A tyrosine on a loop stands out among the leucines and charged side chains of this site on RsmD, the 16S rRNA (guanine(966)-N(2))-methyltransferase from Lentisphaerota. The binder is a 120-residue nanobody, numbered sequentially rather than by an antibody scheme. All structures and outcomes here are computed predictions, and none has been confirmed by experiment.

Target sequence: MRIISGKARSIRLQAPPGSGLRPTEDRVKEALFAILGDLRDKNVLDLFAGSGALGLEALSRGAGTVFMLEKNPAHVLCMEKNLAAVRKAIGPDCGQVKIVTADAQHTSRVLSDWSGKFAVILADPPYNPPPGAFGGAALLQQPEFAAWAGTDCLLVLEHQYGEELPLFPHSPWHLLRQKRFGIRALSFLSQKNEPS

Starting nanobody: EVQLVESGGGVVQPGGSLRLSCAASGFTFDDNVMYWYRQAAGIERELIARILPNGSARYVDSVKGRFTISRDNSENTMYLQMNSLRAEDTGLYYCAKVELINIDRRHFIWGQGTLVTVSS

Co-folded model of the target and the binder:
């Protein structure tokens, strides 16, 4: 797993041994970030950060501020090592980075000072969460998350292709685009059906 | 160049049926959510149905059970089967998609529309 583009291009990222984390494929990252375009001065949240693959890619591509939330402390330690390598490669122009050990279901509380301030939220939740566990569908149905994120935010959710997402009117989120990568998909979501 | 071209509109009696088509080109059809909107005279365009890339569909209440949206990704074509038509279904029917240019810029792309007239 590696950084694809930007000032940290080709930096290899580590995953925790035996973690069961699946790295995001290079072609998925390329497609995702090609659609997002210019990230300079943007605030980006990597909500289920794991090893930091998505958040660190955004940082390498010039994002102004990157938050990475991860609830597993072992994954956070791995992500800190990856961040150190990426920051070194970027140099003095590196954006601000914050790693937060927290459960994504508490995002609106943990990051209350950042309500409405993220241009992009990236979410790659566990593929098949146990019954009652917090995942992609639960995130979309959480009213406090939607209110906290604000209407100008673009949410990018990775999920299983074919999964029925709770979309408007059953949640505030409209699907703008969905790209398939085998058994996985990226969904681009917004609380506005019409662009701003 | 992105193009959406609707066809299949016409004049029909109440209770009748029509099938609309939307031929798409200039983008990856398989990646896109596709929409049918309609516009009656003097009113804003209203959403009537949308279909996800995988074929999952949703409808506004006023057409639910009467209209069926479908897509053929191999033909880059979306369809709207309209049954049990009523006078209030009269209007100009548009297919649409959202063009996502980047984080900050996105807009609807619209076809020219196809006219449906339901009259006795």
């Amino acid at each position: 797993m590696r950084i694809i583009s930007g000032k940290a291009r080709s930096i290899r990222l580590q995953a925790p041994p035996g973690s069961g984390l699946r790295p995001t494929e290079d072609r998925v990252k390329e497609a995702l970030f090609a659609i997002l375009g210019d990230l300079r001065d943007k605030n980006v949240l990597d909500l289920f950060a794991g090893s930091g693959a998505l958040g660190l890619e955004a940082l390498s591509r010039g994002a102004g501020t990157v938050f990475m939330l991860e609830k597993n402390p072992a994954h956070v330690l791995c992500m800190e090592k990856n961040l150190a390598a990426v920051r070194k490669a970027i140099g003095p122009d590196c954006g601000q980075v914050k790693i937060v050990t927290a459960d994504a279901q508490h995002t609106s509380r943990v990051l209350s000072d950042w309500s409405g301030k993220f241009a992009v939220i990236l979410a790659d939740p566990p593929y098949n969460p146990p019954p009652g566990a917090f995942g992609g569908a639960a995130l979309l149905q959480q009213p406090e998350f939607a209110a906290w994120a604000g209407t100008d935010c673009l949410l990018v959710l990775e999920h299983q292709y074919g999964e029925e997402l709770p979309l408007f009117p059953h949640s505030p989120w409209h699907l703008l685009r969905q790209k398939r990568f085998g058994i996985r998909a990226l969904s681009f979501l917004s609380q506005k059906n019409e662009p701003s | 160049e992105v193009q959406l071209v609707e066809s299949g509109g016409g004049v029909v009696q109440p209770g009748g049926s029509l099938r609309l088509s939307c031929a798409a080109s200039g983008f990856t059809f398989d990646d896109n959510v596709m929409y049918w909107y309609r516009q009656a005279a003097g009113i804003e365009r209203e959403l009537i149905a949308r279909i996800l890339p995988n074929g999952s569909a949703r409808y506004v209440d006023s057409v639910k059970g009467r209209f069926t949206i479908s897509r053929d990704n191999s033909e880059n074509t979306m369809y709207l089967q309209m049954n049990s038509l009523r006078a209030e279904d009269t209007g100009l029917y548009y297919c649409a998609k959202v063009e996502l240019i980047n984080i900050d810029r996105r807009h609807f792309i619209w076809g020219q529309g196809t006219l449906v007239t339901v009259s006795s």

Each mutant is made from, and compared with, the best design so far, called the baseline.

## Mutant 1: F108H

Q: Suppose F108H is introduced into CDR3. What happens to binding?

A: Probably little change. The binder's Phe108 rests against target Asn193 and Glu194, whereas histidine meets nearby Pro195. This target loop seems to accept either ring. The baseline keeps Phe108.

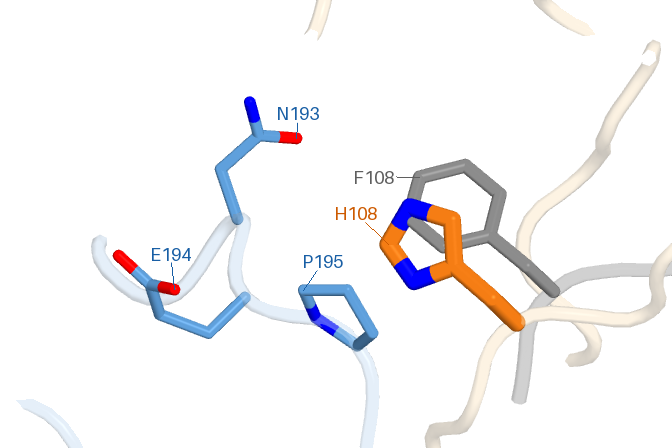
F108H, with the old side chain in gray, the new one in orange, and target Asn193, Glu194 and Pro195 in blue. Here and below, any dashes link polar atoms that lie close in one sampled model; the text counts only contacts that most of the models share.

## Mutant 2: D31N

Q: Would D31N, in CDR1, compromise the binder's hold?

A: Yes, the predicted hold is far weaker. The binder's Asp31 forms salt bridges with target Arg177 and Lys179 and a backbone hydrogen bond with Gln178. Asparagine has a similar shape but no charge. The mutant cannot be placed reliably on the target, so lost charge is only a possible cause. Asp31 stays.

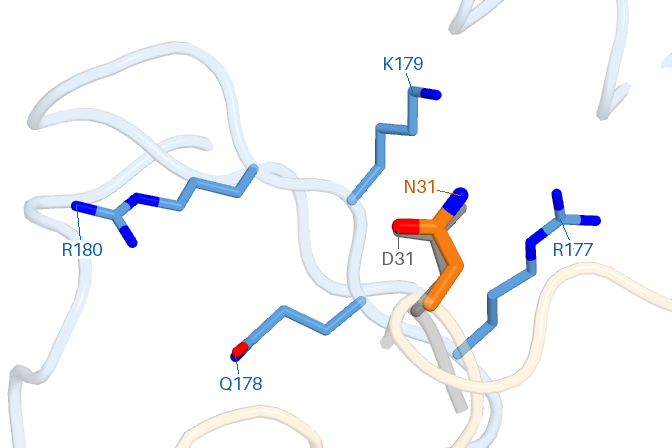
D31N beside target Arg177, Gln178 and Lys179.

## Mutant 3: L52S

Q: Compare the CDR2 mutant L52S with the baseline: which binds more tightly?

A: The baseline, by a wide predicted margin. The binder's Leu52 nestles against target Leu167 and Leu175, while serine only grazes Leu175. A small polar group probably covers these leucines poorly, and a new hydrogen bond from binder Arg50 to the backbone of target Phe168 does not compensate.

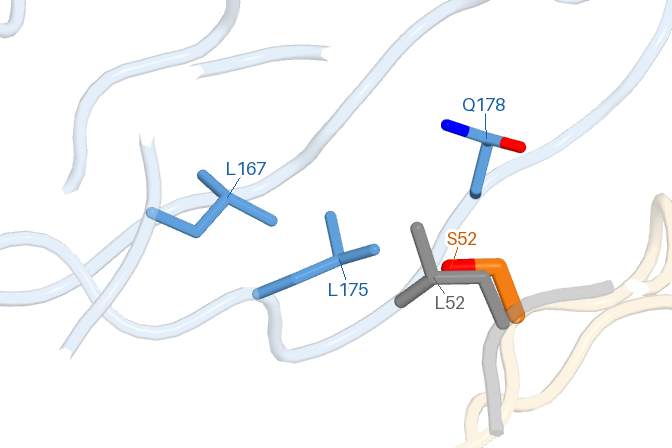
L52S with target Leu167, Leu175 and Gln178.

## Mutant 4: P53A

Q: With P53A in CDR2, would the binder hold on more firmly?

A: No, it is predicted to hold far less firmly. The binder's Pro53 lies against target Gln178, but alanine gives up that contact and merely brushes Tyr161. Proline's ring may both supply packing surface and restrain the shape of the loop. The swap is dropped.

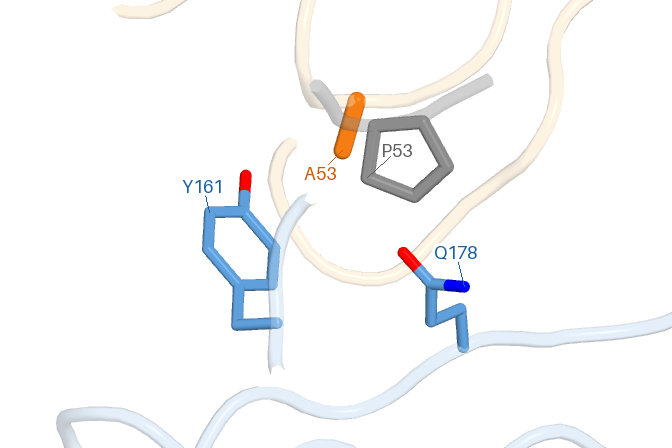
P53A with target Tyr161 and Gln178.

## Mutant 5: D31Y

Q: Would D31Y count as an affinity-maturing swap?

A: No, predicted affinity stays about flat, and the baseline stands. Tyrosine loses both salt bridges but retains the backbone bond to target Gln178 and the packing against Lys179. Elsewhere, binder Val33 gains a backbone bond to target Leu176 and extra packing, while binder Leu52 loses its leucine contacts. Charge at position 31 thus appears dispensable when other contacts compensate, and its loss alone cannot explain D31N.

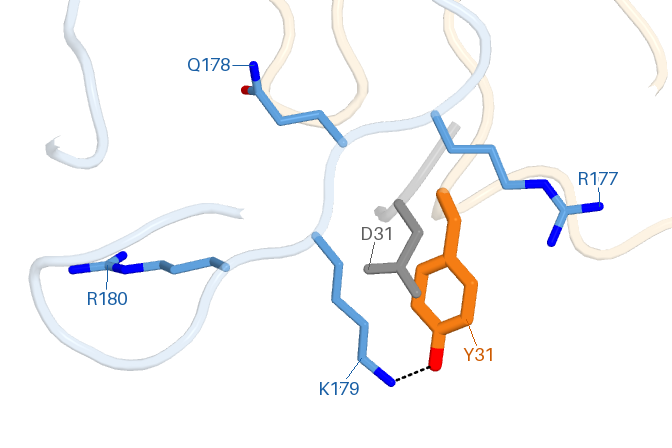
D31Y beside target Arg177, Gln178 and Lys179.

## Mutant 6: R106I

Q: Suppose CDR3 receives R106I. How does binding respond?

A: It probably weakens. The binder's Arg106 skims target Asp152, Leu154, Leu176 and Ser190, whereas isoleucine settles against Leu154. Binder Val33 and Leu47 gain contacts, and Leu52 loses one. These changes do not readily explain the decline. The swap is not kept.

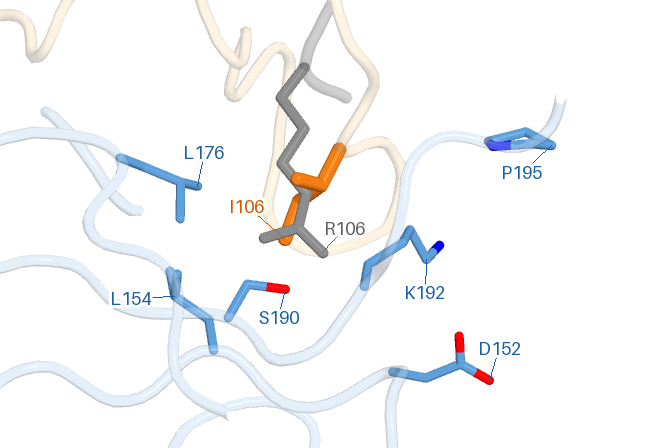
R106I among target Asp152, Leu154, Leu176 and Ser190.

## Mutant 7: N54M

Q: Would N54M, in CDR2, compromise the hold on the target?

A: Unlikely; the hold is predicted to tighten. The binder's Asn54 contacts target Tyr161, and methionine keeps that contact while also reaching Gly162. A longer, flexible, sulfur-bearing side chain plausibly fits an aromatic ring better than a short amide does. N54M joins the baseline.

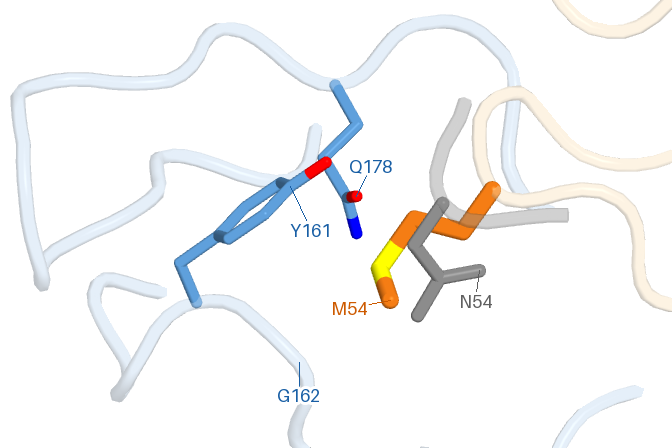
N54M with target Tyr161, Gly162 and Gln178.

## Mutant 8: V98I and D104S

Q: Which binds more tightly, the baseline or a mutant with both V98I and D104S in CDR3?

A: The mutant, according to the prediction. The binder's Val98 scarcely reaches target Leu176 and Asn193 in the baseline, while the larger isoleucine sits against Leu176. At binder position 104, a salt bridge to target Lys42 becomes a hydrogen bond.

Binder Val33 also gains a backbone bond to target Leu176 and packing along that strand, although a few contacts elsewhere disappear. A closer fit around Leu176 may contribute, but neither swap can be credited alone. Both are carried forward.

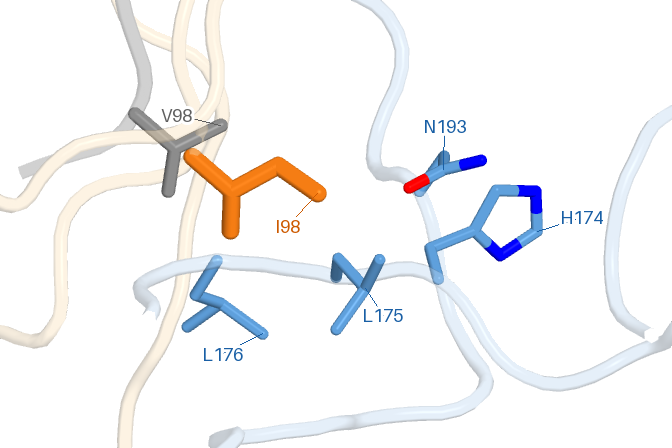
V98I with target His174, Leu175, Leu176 and Asn193.

## Mutant 9: L100K

Q: Would the binder grip more firmly with L100K in CDR3?

A: No, the modelled grip is much weaker. The binder's Leu100 leans on target Leu154, whereas lysine instead hydrogen-bonds to the backbone of target Ile35. One bond probably cannot repay the lost packing and the cost of placing a charge among nonpolar residues. Leu100 remains.

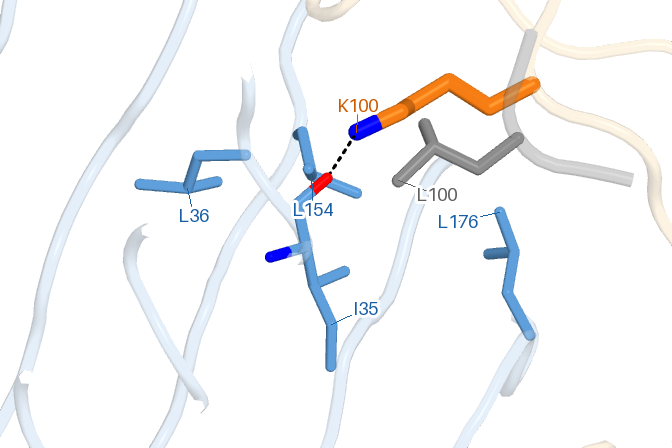
L100K among target Ile35, Leu36, Leu154 and Leu176.

## Mutant 10: Y35N

Q: Does Y35N, in CDR1, mature affinity?

A: No, it erodes predicted affinity. The binder's Tyr35 hydrogen-bonds to the backbone of target Leu175, but asparagine, probably too short to span the gap, finds no lasting contact. The binder shifts, gaining some contacts while losing others, including the backbone bond from its Val33 to target Leu176. The baseline is unchanged.

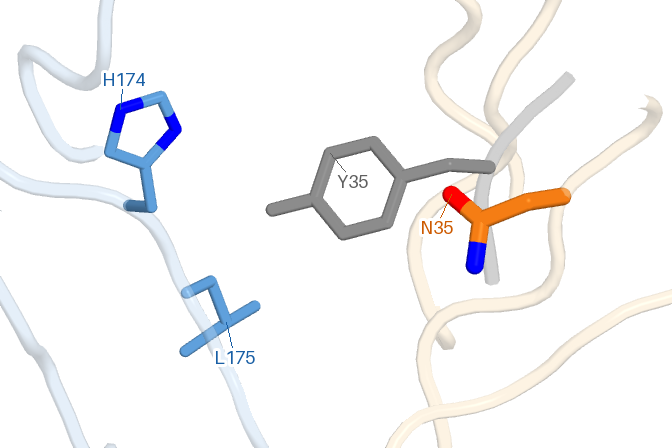
Y35N with target His174 and Leu175.

## Mutant 11: M54I

Q: Suppose M54I is made in CDR2. What becomes of binding?

A: It likely weakens. Both side chains lie against target Tyr161, so the contacts alone do not account for the difference. Unbranched methionine may adapt to the ring better than isoleucine, which branches close to the backbone. Met54 is retained.

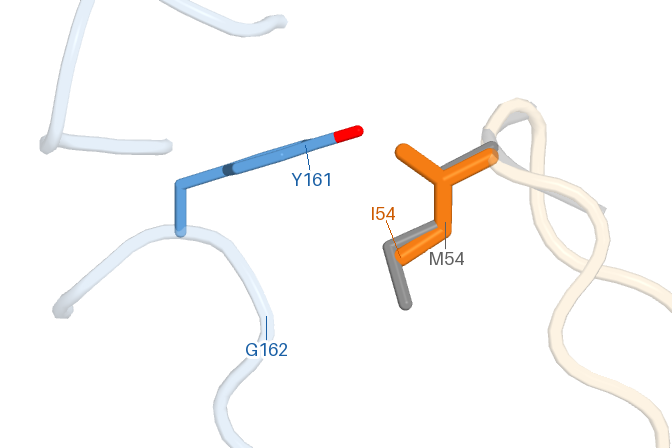
M54I beside target Tyr161 and Gly162.

## Mutant 12: P53Y and I103D

Q: Would P53Y in CDR2, together with I103D in CDR3, compromise the hold?

A: Yes, the prediction is a severe loss. In the baseline, binder Pro53 meets target Gln178, and binder Ile103 tucks against target Leu36, Lys42 and Val120. No dependable arrangement emerges for the mutant complex. Aspartate may be ill suited to that largely nonpolar patch, and tyrosine may disturb CDR2, but their effects cannot be separated. Neither is kept.

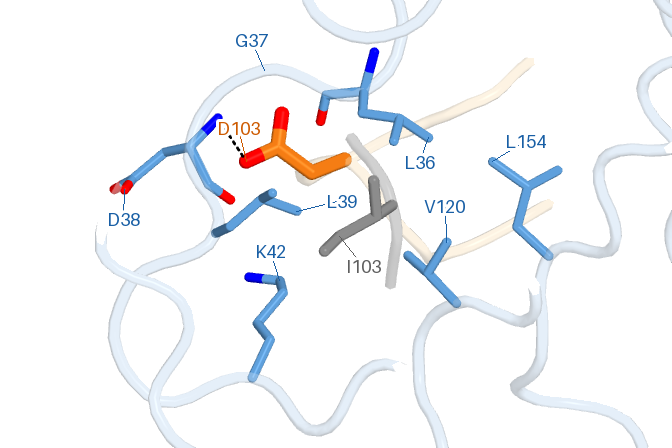
I103D among target Leu36, Leu39, Lys42 and Val120.

## Mutant 13: Y35S and S104I

Q: Compare the baseline with a mutant carrying Y35S and S104I: which binds more tightly?

A: The baseline is expected to, by far. Binder Ser35 loses tyrosine's bond to the backbone of target Leu175, and binder Ile104, lacking a hydroxyl, only glances off target Lys42. The binder moves, and its Val33 parts from target Leu176 and Arg177. This resembles Y35N, though either swap could contribute to the loss. Both are dropped.

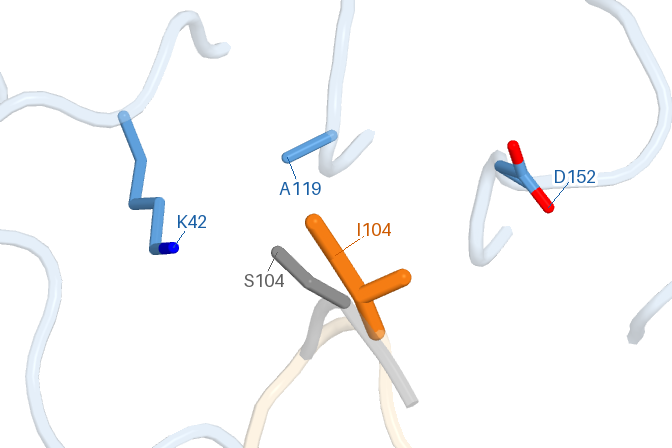
S104I with target Lys42, Ala119 and Asp152.

## Mutant 14: N32E

Q: If CDR1 carried N32E, would the binder hold on more firmly?

A: No, far less firmly in the prediction. Both side chains make only faint contact with target Leu176 and Arg177, so direct contacts explain little. The binder shifts, however, and its Val33 loses its backbone bond and packing with that stretch, suggesting that glutamate acts indirectly by unsettling CDR1. Asn32 stays.

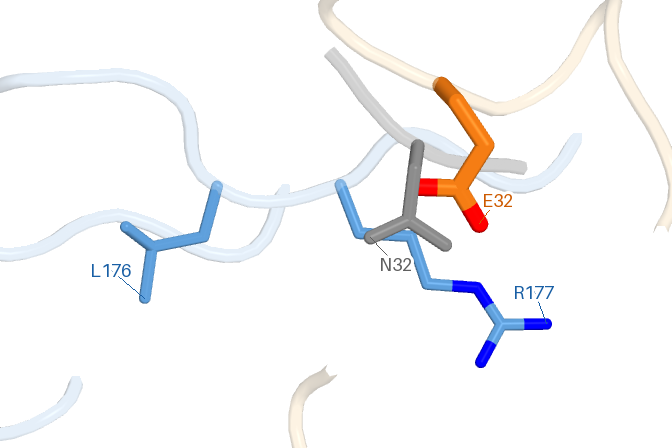
N32E beside target Leu176 and Arg177.

## Mutant 15: R106G

Q: Is R106G, in CDR3, an affinity-maturing swap?

A: Yes, predicted affinity rises. In this baseline, binder Arg106 hydrogen-bonds to the backbone of target Asp152 and lies against Leu154, Leu176 and Ser190. Glycine instead bonds through its backbone to target Asn193. Binder Ser104 also trades target Lys42 for packing against Ala119 and hydrogen bonds with Asp152 and the backbone of Cys153.

Glycine's small size and flexibility may let the loop settle in a way that neither arginine nor isoleucine allows. R106G is kept.

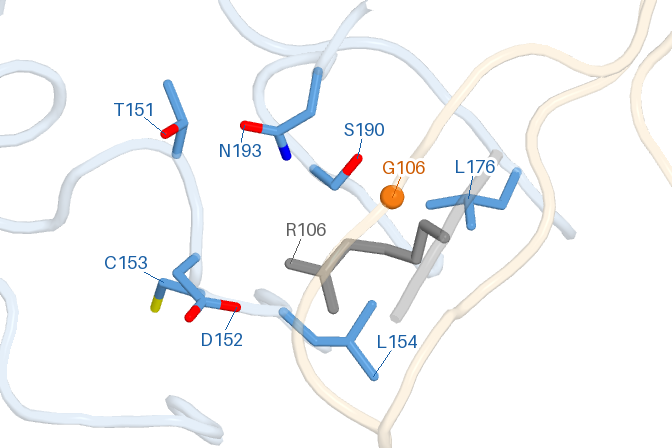
R106G with target Asp152, Cys153, Leu154 and Asn193.

## The resulting design

The best design overall carries N54M, V98I, D104S and R106G, and is predicted to bind far better than the starting nanobody.

Final sequence: EVQLVESGGGVVQPGGSLRLSCAASGFTFDDNVMYWYRQAAGIERELIARILPMGSARYVDSVKGRFTISRDNSENTMYLQMNSLRAEDTGLYYCAKIELINISRGHFIWGQGTLVTVSS

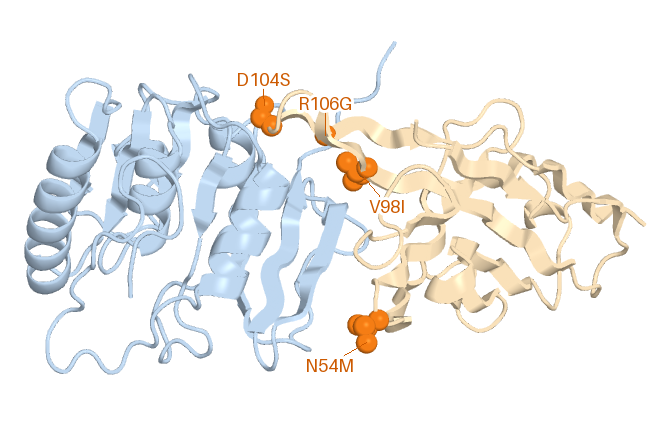
The whole final complex, with the target in pale blue, the binder in pale orange, and side chains that differ from the start as orange spheres.

## What this target wants

The predictions favor a binder that hydrogen-bonds to the target's backbone along the strand from Leu175 to Lys179. Binder Asp31 and Val33 do so through their own backbones, and Tyr35 through its long side chain. Position 31 accepts aspartate or tyrosine but not asparagine, and position 32 favors asparagine over glutamate.

In CDR2, they favor leucine at 52, although it has no clear target contact in the final model, proline at 53 against target Gln178, and flexible methionine at 54 against target Tyr161. In that model, binder Arg50 and Arg58 also pair with target Glu164, and framework Leu47 and Val60 cover target Phe168, though no swap tests these positions.

In CDR3, the favored design sets nonpolar Ile98, Leu100 and Ile103 against the target surface formed by Leu176, Leu154, Leu36 and Val120. Small Ser104 and Gly106 supply backbone hydrogen bonds, and position 108 takes phenylalanine or histidine. The predictions argue against a charge at binder position 100 and possibly 103, small side chains at 35, 52 or 53, and isoleucine at 54 or 106.